The target is an endonuclease from Bacteroidota, a member of the broad class of enzymes that cut nucleic acid strands internally; the chain shown may be only one domain of it. The binder is a minibinder of 69 residues. Structures and outcomes alike are computed here, not measured, so experiments could disagree with any of them.

Target sequence: MDIFVYILFSIKDDDRFEFGFASDLETRIKAHNQGLSPLTKNFRPWKLFATKKVETRSQAAIMVKDLRRMKSKDGMVIYMLQNDFVVSKE

Starting binder, the first reference: MSEEERQEIEIQLHQYRLMYRLLKGAIAKQKKELKENPPNAEEIREILELLEKAKKKMAEMIKEYEKKL

Folding the sequences together gives this model.
């Protein structure tokens, strides 16, 4: 089963990003856009910005932790490039 | 072109344009850091190469997708 680390951006404020992981990206994004998370509901709608396919939940959790510790958008971008995140879902 | 196809192109363009903007900001910040003559200057130059390559790719994707509209 494939596991994806994801980065979402807010259409309302595209300097706002959300990080997580899921095996079903579409369902997870729908959940955020339905207002099921108090942290994300006020900046709906959310759209997929980038993903990274990983092999294990442990790998995914580490990457999400790394992303959340970034203090700036440029750190996030550098991390994405160093870890081969895909900007397009295709 | 169908409305669905147009929406997909516009979403993809938004993603590429957002990434392009973020890359410009990251490049500017790394260049500013390099001017301070830091001990990790070589590492910063390697990061700049990666950022500039990515920015060029995003510019190409933006032009490609704009032609589809």
């Amino acid at each position: 089963m494939d596991i994806f680390v994801y980065i979402l951006f807010s259409i309302k404020d595209d300097d706002r990003f959300e990080f997580g992981f899921a095996s079903d990206l579409e369902t997870r994004i729908k959940a955020h856009n339905q207002g099921l998370s108090p942290l994300t509901k006020n900046f709906r709608p959310w759209k997929l910005f980038a993903t990274k396919k990983v092999e294990t939940r442990s790998q995914a959790a580490i990457m999400v932790k790394d992303l959340r510790r970034m203090k700036s958008k440029d750190g996030m971008v550098i991390y994405m490039l160093q870890n081969d995140f895909v900007v397009s879902k295709e | 072109m169908s409305e669905e196809e147009r929406q997909e192109i516009e979403i993809q363009l938004h993603q590429y344009r957002l990434m392009y903007r973020l890359l410009k900001g990251a490049i500017a910040k790394q260049k500013k850091e390099l001017k301070e003559n830091p001990p990790n200057a070589e590492e910063i130059r390697e990061i700049l190469e990666l950022l500039e390559k990515a920015k060029k790719k995003m510019a190409e994707m933006i032009k490609e997708y704009e032609k589809k509209l």

The site on the target combines one helix, the edges of some strands and two loops. Its greasy part is made of Phe9, Phe17 and Phe49 from the strands, Val77, Ile78, Met80 and Leu81 from the helix, and Val87 from a loop near the end of the chain. Charge surrounds it: Asp14 and Asp15 in one loop, Asp74 at the start of the helix run, and the lysines Lys47, Lys73 and Lys89.

The starting binder covers this surface with two helices. Helix 1 does most of the work, with Leu18, Met19 and Leu22 over the greasy center, His14 on the target's Phe9, and Arg21 and Lys29 paired with the target's acids. Helix 2 adds a smaller aliphatic strip, Ile47, Leu50, Leu51 and Ala54, against the target's Ile78 and Leu81. Each mutant below is compared with the reference, meaning the best design so far.

The first mutant carries two edits, tyrosine 16 to glutamine on helix 1 and leucine 50 to asparagine on helix 2. In the reference, Tyr16 rests on the target's Val87 and Leu50 on its Leu81. It seems that the double mutant binds the target about as strongly as the reference, as far as the model can tell. Gln16 has no lasting contact with the target, and Asn50 only grazes Leu81. Neighboring Gln15 now packs against the target's Phe49, which may make up for some of the lost surface. Neither edit is carried forward.

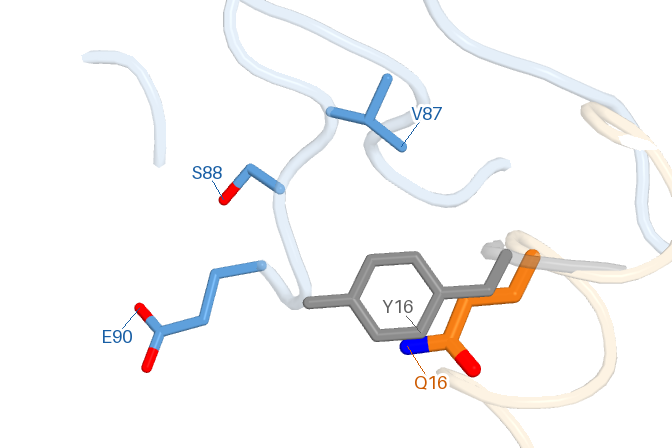
Tyrosine 16 to glutamine, with the old side chain in gray, the new one in orange and the target's Val87, Ser88 and Glu90 in blue. Each close-up shows one of several predicted models, with close polar atoms joined by dashes; the text counts only contacts that most of the models share.

The next mutant pairs arginine 21 to leucine with isoleucine 47 to leucine. Arg21, on helix 1, forms salt bridges with the target's Asp14 and Asp15, though it also lies near the like-charged Lys73. Ile47, on helix 2, packs against the target's Ile78. One would expect this double mutant, compared with the reference, to bind the target more weakly. Leu47 keeps the contact with Ile78, while Leu21 finds no steady partner. A plausible reason is the loss of a positive charge facing two acids, but the pair doesn't separate the two edits. The reference stays as it is.

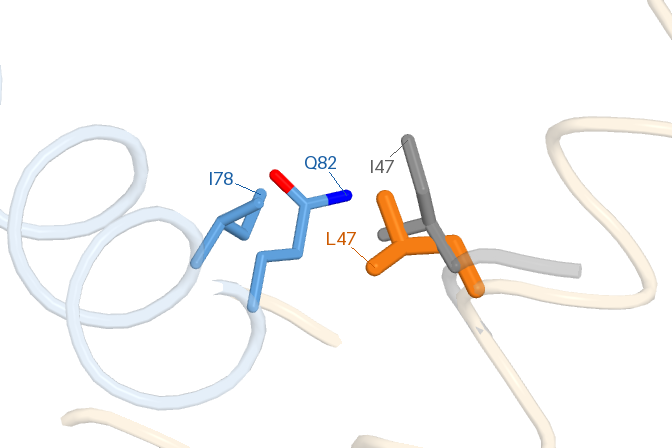
Isoleucine 47 to leucine, shown with the target's Ile78 and Gln82.

Position 21 changes again, now arginine 21 to alanine, together with leucine 22 to phenylalanine. Arg21 has the same acidic partners as before, and Leu22 sits among the target's Phe17, Phe49, Lys73 and Val77. Binding by this double mutant is predicted to trail that of the reference. Phe22 holds all of Leu22's contacts and adds the target's Met76, whereas Ala21 reaches nothing. The missing charge at 21 may again be the cost, though a poorly fitting ring at 22 can't be excluded. Both edits are dropped.

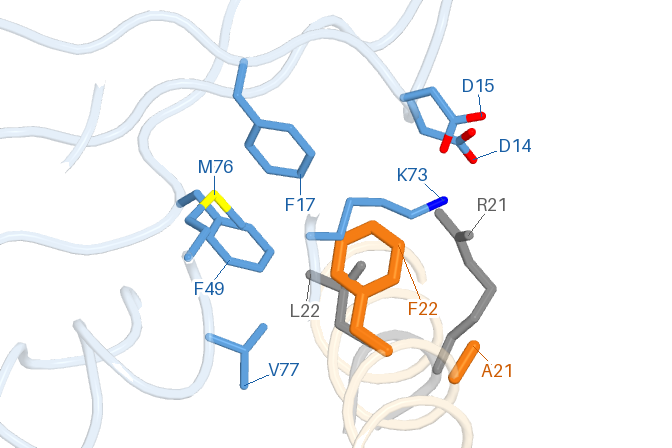
Leucine 22 to phenylalanine and arginine 21 to alanine, beside the target's Asp14, Asp15, Phe17, Phe49, Lys73, Met76 and Val77.

A single edit follows, leucine 50 to glycine on helix 2, where the leucine packs against the target's Leu81. Leucine 50 to glycine is a predicted loss for binding. Gly50 hardly meets Leu81, but the same was true of asparagine here, in a double mutant that held level. The difference may therefore lie in the helix itself, since glycine makes a helix more flexible. Leu50 stays.

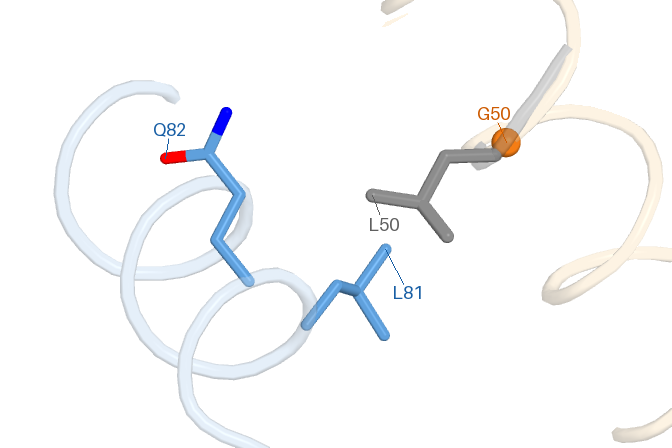
Leucine 50 to glycine, with the target's Leu81 and Gln82.

Next comes histidine 14 to arginine, alone. His14 is on helix 1 and packs against the target's Phe9. With histidine 14 to arginine, predicted binding comes out stronger than for the reference. Arg14 keeps Phe9, adds the target's Ile11, and its side chain hydrogen-bonds to the backbone of Ile11. The longer, polar side chain probably helps by combining greasy and polar contact at the edge of the site. Some neighboring contacts shift too, with Tyr16 leaving Val87 and Gln15 picking up Phe49. This edit is carried forward, and the reference now has Arg14.

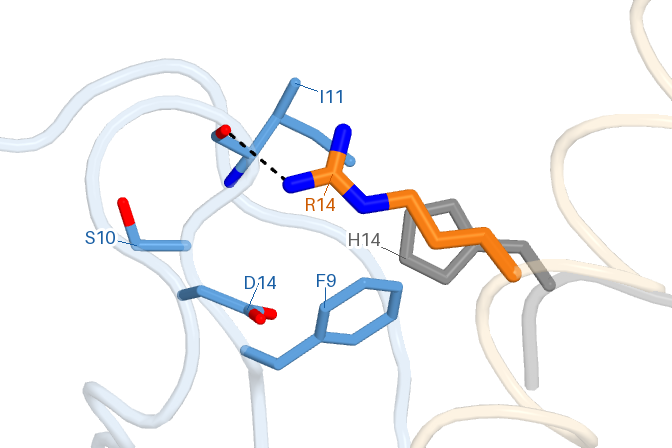
Histidine 14 to arginine, near the target's Phe9, Ser10, Ile11 and Asp14.

On this new reference, lysine 29 to phenylalanine is tested by itself. Lys29 lies further along helix 1, packing against the target's Asp74 and forming a salt bridge with it. If lysine 29 to phenylalanine is applied to the binder, binding is expected to go down. Phe29 scarcely meets Asp74, and a greasy ring is likely a poor replacement for a positive charge beside an acid. Lys29 is kept.

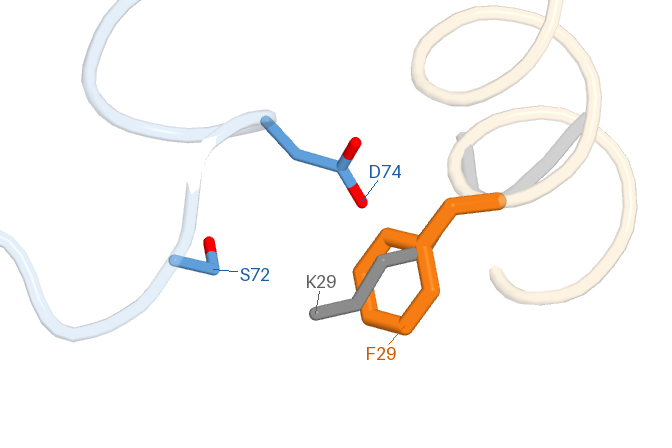
Lysine 29 to phenylalanine, with the target's Ser72 and Asp74.

The following mutant joins methionine 19 to proline and methionine 58 to glutamate. Met19 is at the center of helix 1's face, touching the target's Phe49, Val77, Met80 and Val87. Met58, on helix 2, also packs against Val87. It seems that this double mutant binds the target much less strongly than the reference, by the model's estimate. Pro19 retains Phe49 and Val87 but loses Val77 and Met80, and Arg14 loses its contacts with Ile11. Glu58 does gain a salt bridge with the target's Lys89. Proline tends to break a helix, which is the likelier source of the damage, although the two edits aren't tested apart. Neither is kept.

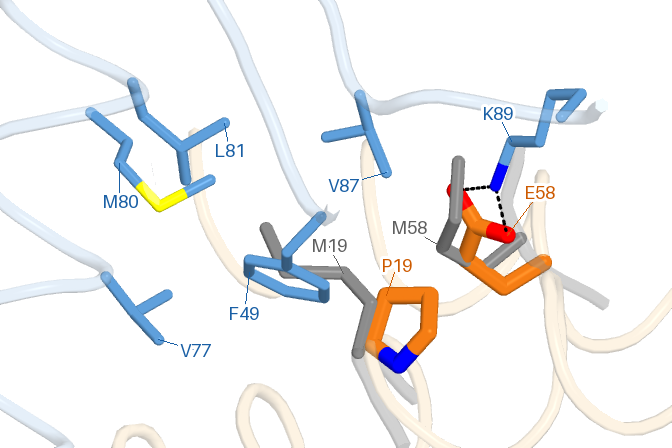
Methionine 19 to proline and methionine 58 to glutamate, around the target's Phe49, Val77, Met80, Leu81, Val87 and Lys89.

Position 19 is also edited in the next mutant, methionine 19 to glycine, alongside arginine 21 to lysine. Met19 has the four greasy contacts just described, and Arg21 now pairs with the target's Asp14. One would expect the double mutant to bind the target more weakly than the reference does. Gly19 leaves only a trace of contact with Phe49, and Lys21 has no steady partner. Losing a large greasy side chain from the middle of the site is a reasonable explanation, with lysine's share still open at this point. The reference doesn't change.

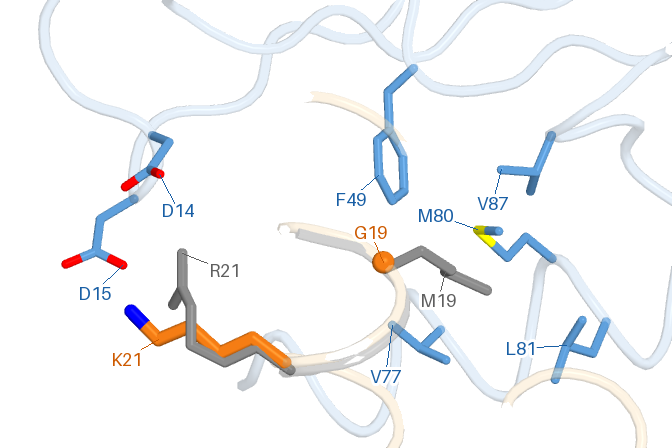
Methionine 19 to glycine and arginine 21 to lysine, with the target's Asp14, Asp15, Phe49, Val77, Met80, Leu81 and Val87.

Now arginine 14 to methionine is combined with tyrosine 16 to phenylalanine. Arg14 touches the target's Phe9 and Ile11 and hydrogen-bonds to the Ile11 backbone; Tyr16 packs against the target's Ser88 and hydrogen-bonds to it. Predicted binding by this double mutant resembles that of the reference. Met14 keeps only Phe9, while Phe16 packs against both Val87 and Ser88. Greasy contact may be standing in for the lost hydrogen bonds, but the pair can't show whether one edit offsets the other. Arg14 and Tyr16 both remain.

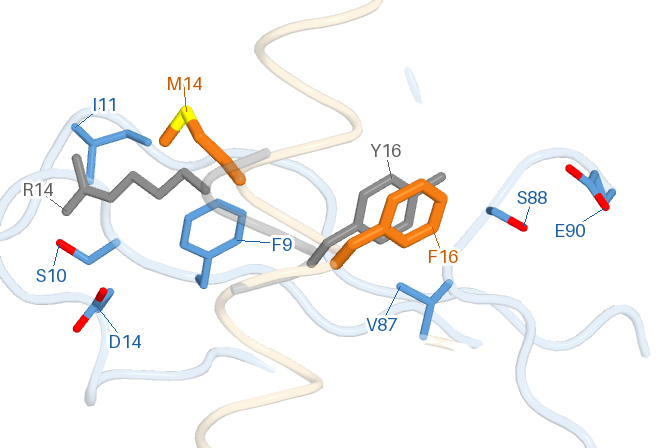
Arginine 14 to methionine and tyrosine 16 to phenylalanine, beside the target's Phe9, Ser10, Ile11, Asp14, Val87, Ser88 and Glu90.

Arginine 21 to lysine returns, this time alone, replacing the residue that forms a salt bridge with the target's Asp14. Arginine 21 to lysine is predicted to be binding-neutral. Lys21 makes no steady contact, so the contacts alone would suggest a cost that the prediction doesn't show; keeping the positive charge near the acids may be enough. It also suggests that glycine 19 accounts for most of the loss in the earlier pair. Arg21 stays in the reference.

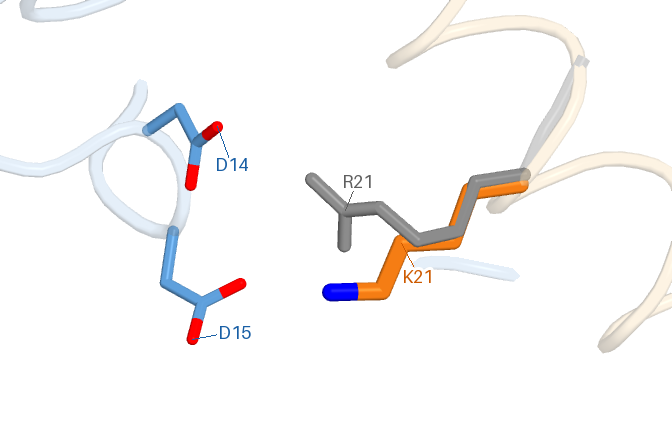
Arginine 21 to lysine, facing the target's Asp14 and Asp15.

Two larger side chains come next: methionine 19 to tryptophan and alanine 26 to tyrosine. Met19 has its four greasy partners, and Ala26, further along helix 1, packs against the target's Asp74. With both edits, modelled binding comes out far weaker than for the reference. The binder also settles in a different pose, where Trp19 meets Met80, Leu81 and Val87 and Tyr26 meets Lys73. Too much bulk is a likely cause, but the edits aren't separated, and the shifted pose makes a contact-by-contact comparison unreliable. Both are rejected.

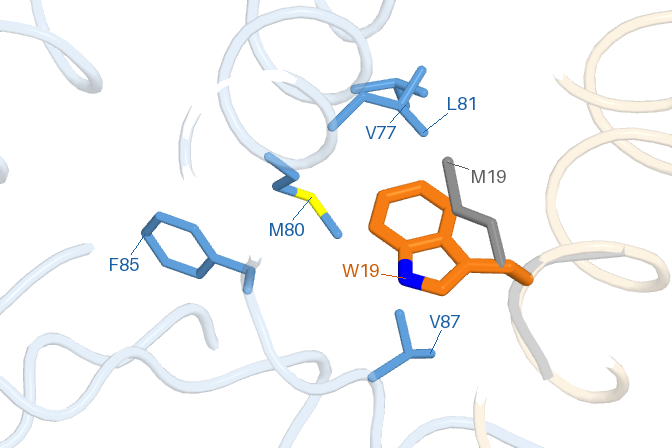
Methionine 19 to tryptophan, with the old binder laid onto the new pose, and the target's Val77, Met80, Leu81, Phe85 and Val87.

Another double mutant has arginine 21 to tyrosine and glutamine 30 to glycine. Arg21 holds its salt bridge with the target's Asp14, and Gln30, near the end of helix 1's contact face, packs against the target's Ile78. If this pair is applied to the binder, binding is expected to go down. Neither Tyr21 nor Gly30 has a steady contact with the target. Tyrosine gives up the positive charge that lysine preserves, which may matter, but glycine 30 could contribute as well. The reference is unchanged.

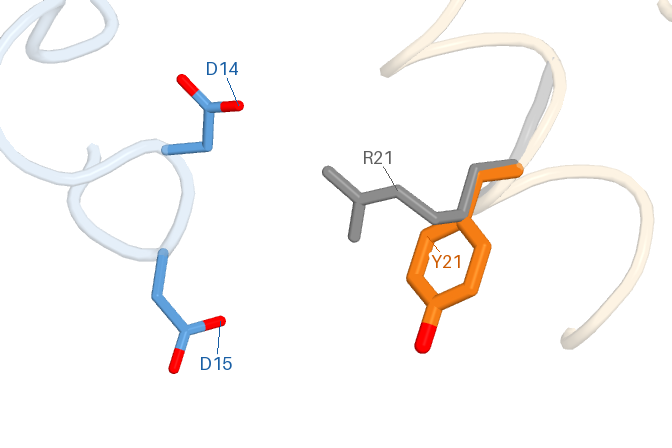
Arginine 21 to tyrosine, facing the target's Asp14 and Asp15.

The next pair is methionine 19 to phenylalanine and alanine 26 to threonine. Met19 touches the target's Phe49, Val77, Met80 and Val87, and Ala26 touches its Asp74. It seems, from the prediction, that this double mutant binds the target more strongly than the reference. Phe19 packs against the same four residues as methionine did. Thr26 keeps Asp74, adds a hydrogen bond to it and reaches the target's Ile78. An aromatic ring among greasy neighbors and a small polar group beside an acid both make chemical sense, and the gain can't be divided between them. Both edits are carried forward, so the reference now has Arg14, Phe19 and Thr26.

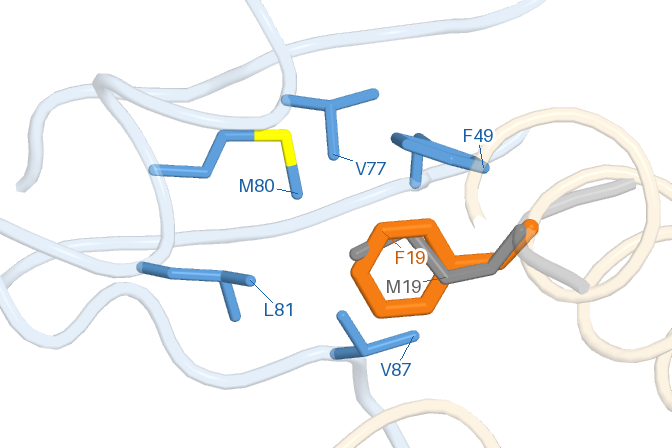
Methionine 19 to phenylalanine, among the target's Phe49, Val77, Met80, Leu81 and Val87.

Attention moves to helix 2 with isoleucine 47 to tyrosine and methionine 58 to serine. Ile47 packs against the target's Ile78, while Met58 makes only slight contact with Val87. One would expect this double mutant to bind the target more weakly than the reference. Tyr47 still packs against Ile78, and Ser58 has no steady contact. The larger, more polar ring may suit this aliphatic spot poorly, though the effect of serine 58 isn't isolated. Ile47 and Met58 stay.

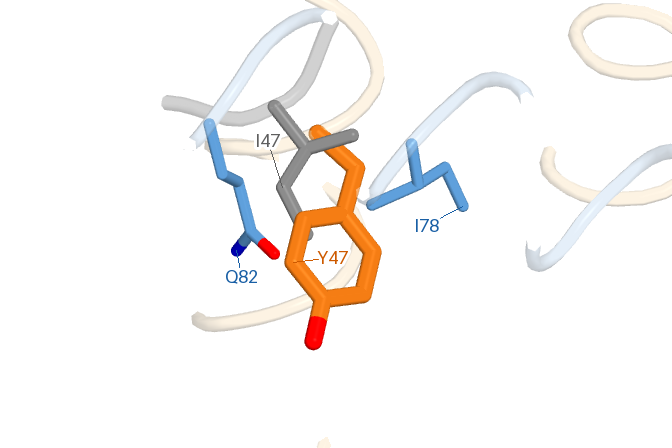
Isoleucine 47 to tyrosine, with the target's Ile78 and Gln82.

On helix 1, glutamine 12 to aspartate is joined by glutamine 15 to tryptophan. Gln12 packs against the target's Lys89. Gln15 packs against Phe9, Phe49 and Val87, and its side chain hydrogen-bonds to the backbone of Phe49. Binding by this double mutant is predicted to trail that of the reference. Asp12 gains a salt bridge with Lys89, and Trp15 keeps every contact Gln15 had. The contacts therefore don't explain the loss; tryptophan's size is a possible cause, no more. Both glutamines are retained.

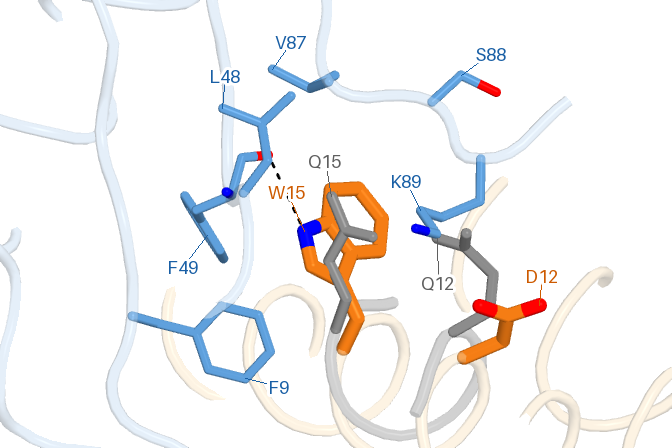
Glutamine 15 to tryptophan and glutamine 12 to aspartate, near the target's Phe9, Leu48, Phe49, Val87, Ser88 and Lys89.

Tyrosine 16 to phenylalanine appears again, now with leucine 51 to phenylalanine on helix 2. In this reference Tyr16 packs against the target's Val87 and Leu51 against its Leu81. The pair is a large predicted loss for binding. Phe16 moves to Ser88, and Phe51 touches Val77, Ile78 and Leu81, yet nearby Leu50 loses Leu81. More contact at 51 doesn't bring better binding, perhaps because the ring crowds its neighbors. Phenylalanine 16 was tolerated in an earlier pair, which makes position 51 the likelier problem without proving it. Neither edit is kept.

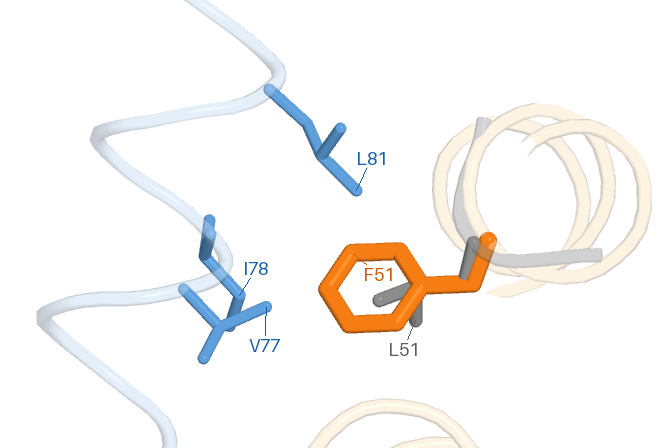
Leucine 51 to phenylalanine, with the target's Val77, Ile78 and Leu81.

Phenylalanine 19 to tyrosine is then paired with lysine 67 to alanine. Phe19 packs against the target's Phe49, Val77, Met80 and Val87, and Lys67, near the end of helix 2, has no steady contact. With this pair, predicted binding comes out about equal to the reference. Tyr19 keeps all four partners and Ala67 remains free of the target. The similar size and aromatic character of the two rings probably explain the tolerance at 19. The reference keeps Phe19 and Lys67.

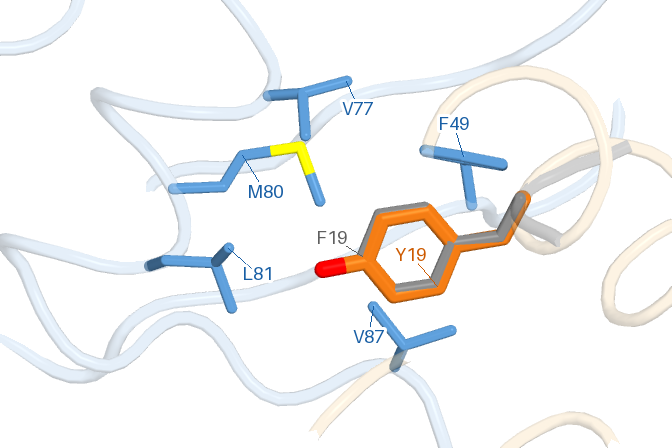
Phenylalanine 19 to tyrosine, among the target's Phe49, Val77, Met80, Leu81 and Val87.

The same edit, phenylalanine 19 to tyrosine, also occurs with leucine 51 to tyrosine. Phe19 has its four greasy partners, and Leu51 packs against the target's Leu81. If both edits are applied to the binder, binding is expected to drop sharply. Tyr19 loses Val77, Tyr51 touches Ile78 and Leu81, and Ile47, Leu50 and Ala54 all lose their target contacts. Since tyrosine 19 is tolerated beside alanine 67, the bulky ring at 51 is the more likely cause. Both edits are set aside, and the reference stands.

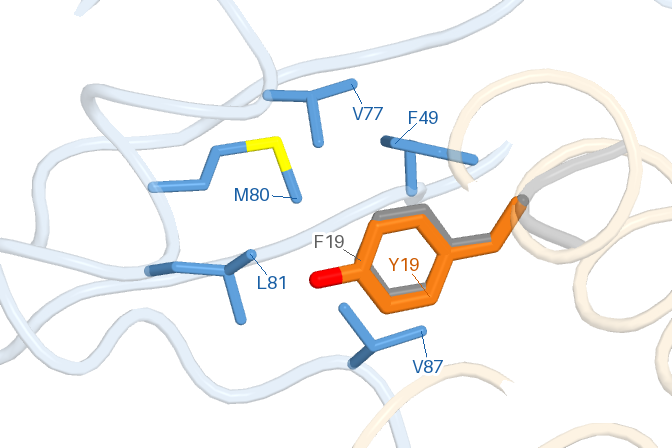
Phenylalanine 19 to tyrosine in the mutant that also carries leucine 51 to tyrosine, with the target's Phe49, Val77, Met80, Leu81 and Val87.

The best design overall is therefore the starting binder with histidine 14 to arginine, methionine 19 to phenylalanine and alanine 26 to threonine. It is predicted to bind better than the start, and its modelled interface is confident. In it, Arg14 also forms a salt bridge with the target's Asp14.

Final binder: MSEEERQEIEIQLRQYRLFYRLLKGTIAKQKKELKENPPNAEEIREILELLEKAKKKMAEMIKEYEKKL

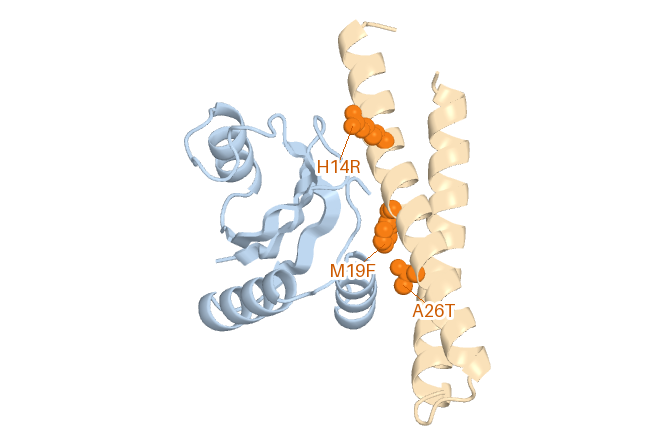
The whole final complex, with the target in pale blue, the binder in pale orange and the side chains that differ from the start as orange spheres.

For this target, the predictions favor a helix 1 that puts a large, greasy side chain at position 19, facing the target's Phe49, Val77, Met80 and Val87. Phenylalanine is in the best design, and tyrosine appears tolerated. Glycine looks costly, while proline and tryptophan appear only in pairs that fare far worse. Around that center, the predictions favor charge and polarity matched to the target: arginine at 14, near Phe9 and Ile11, and lysine at 29, against Asp74. Threonine at 26 suits the same acid, though its benefit is known only together with phenylalanine 19. At 21, arginine and lysine come out alike, whereas leucine, alanine and tyrosine all occur in weaker pairs, so a positive charge is the safer choice there.

Helix 2 is best kept aliphatic and modest in size against the target's Ile78 and Leu81. Glycine at 50 is predicted to hurt, and aromatic rings at 51 come with large losses in both pairs that have them. Isoleucine at 47 and glutamine at 15 are sensible to keep, although their replacements were never tested alone. The broader lesson is that added contact isn't reliably added affinity in these predictions: several larger side chains touch as much of the target as before, or more, and are still expected to bind less well.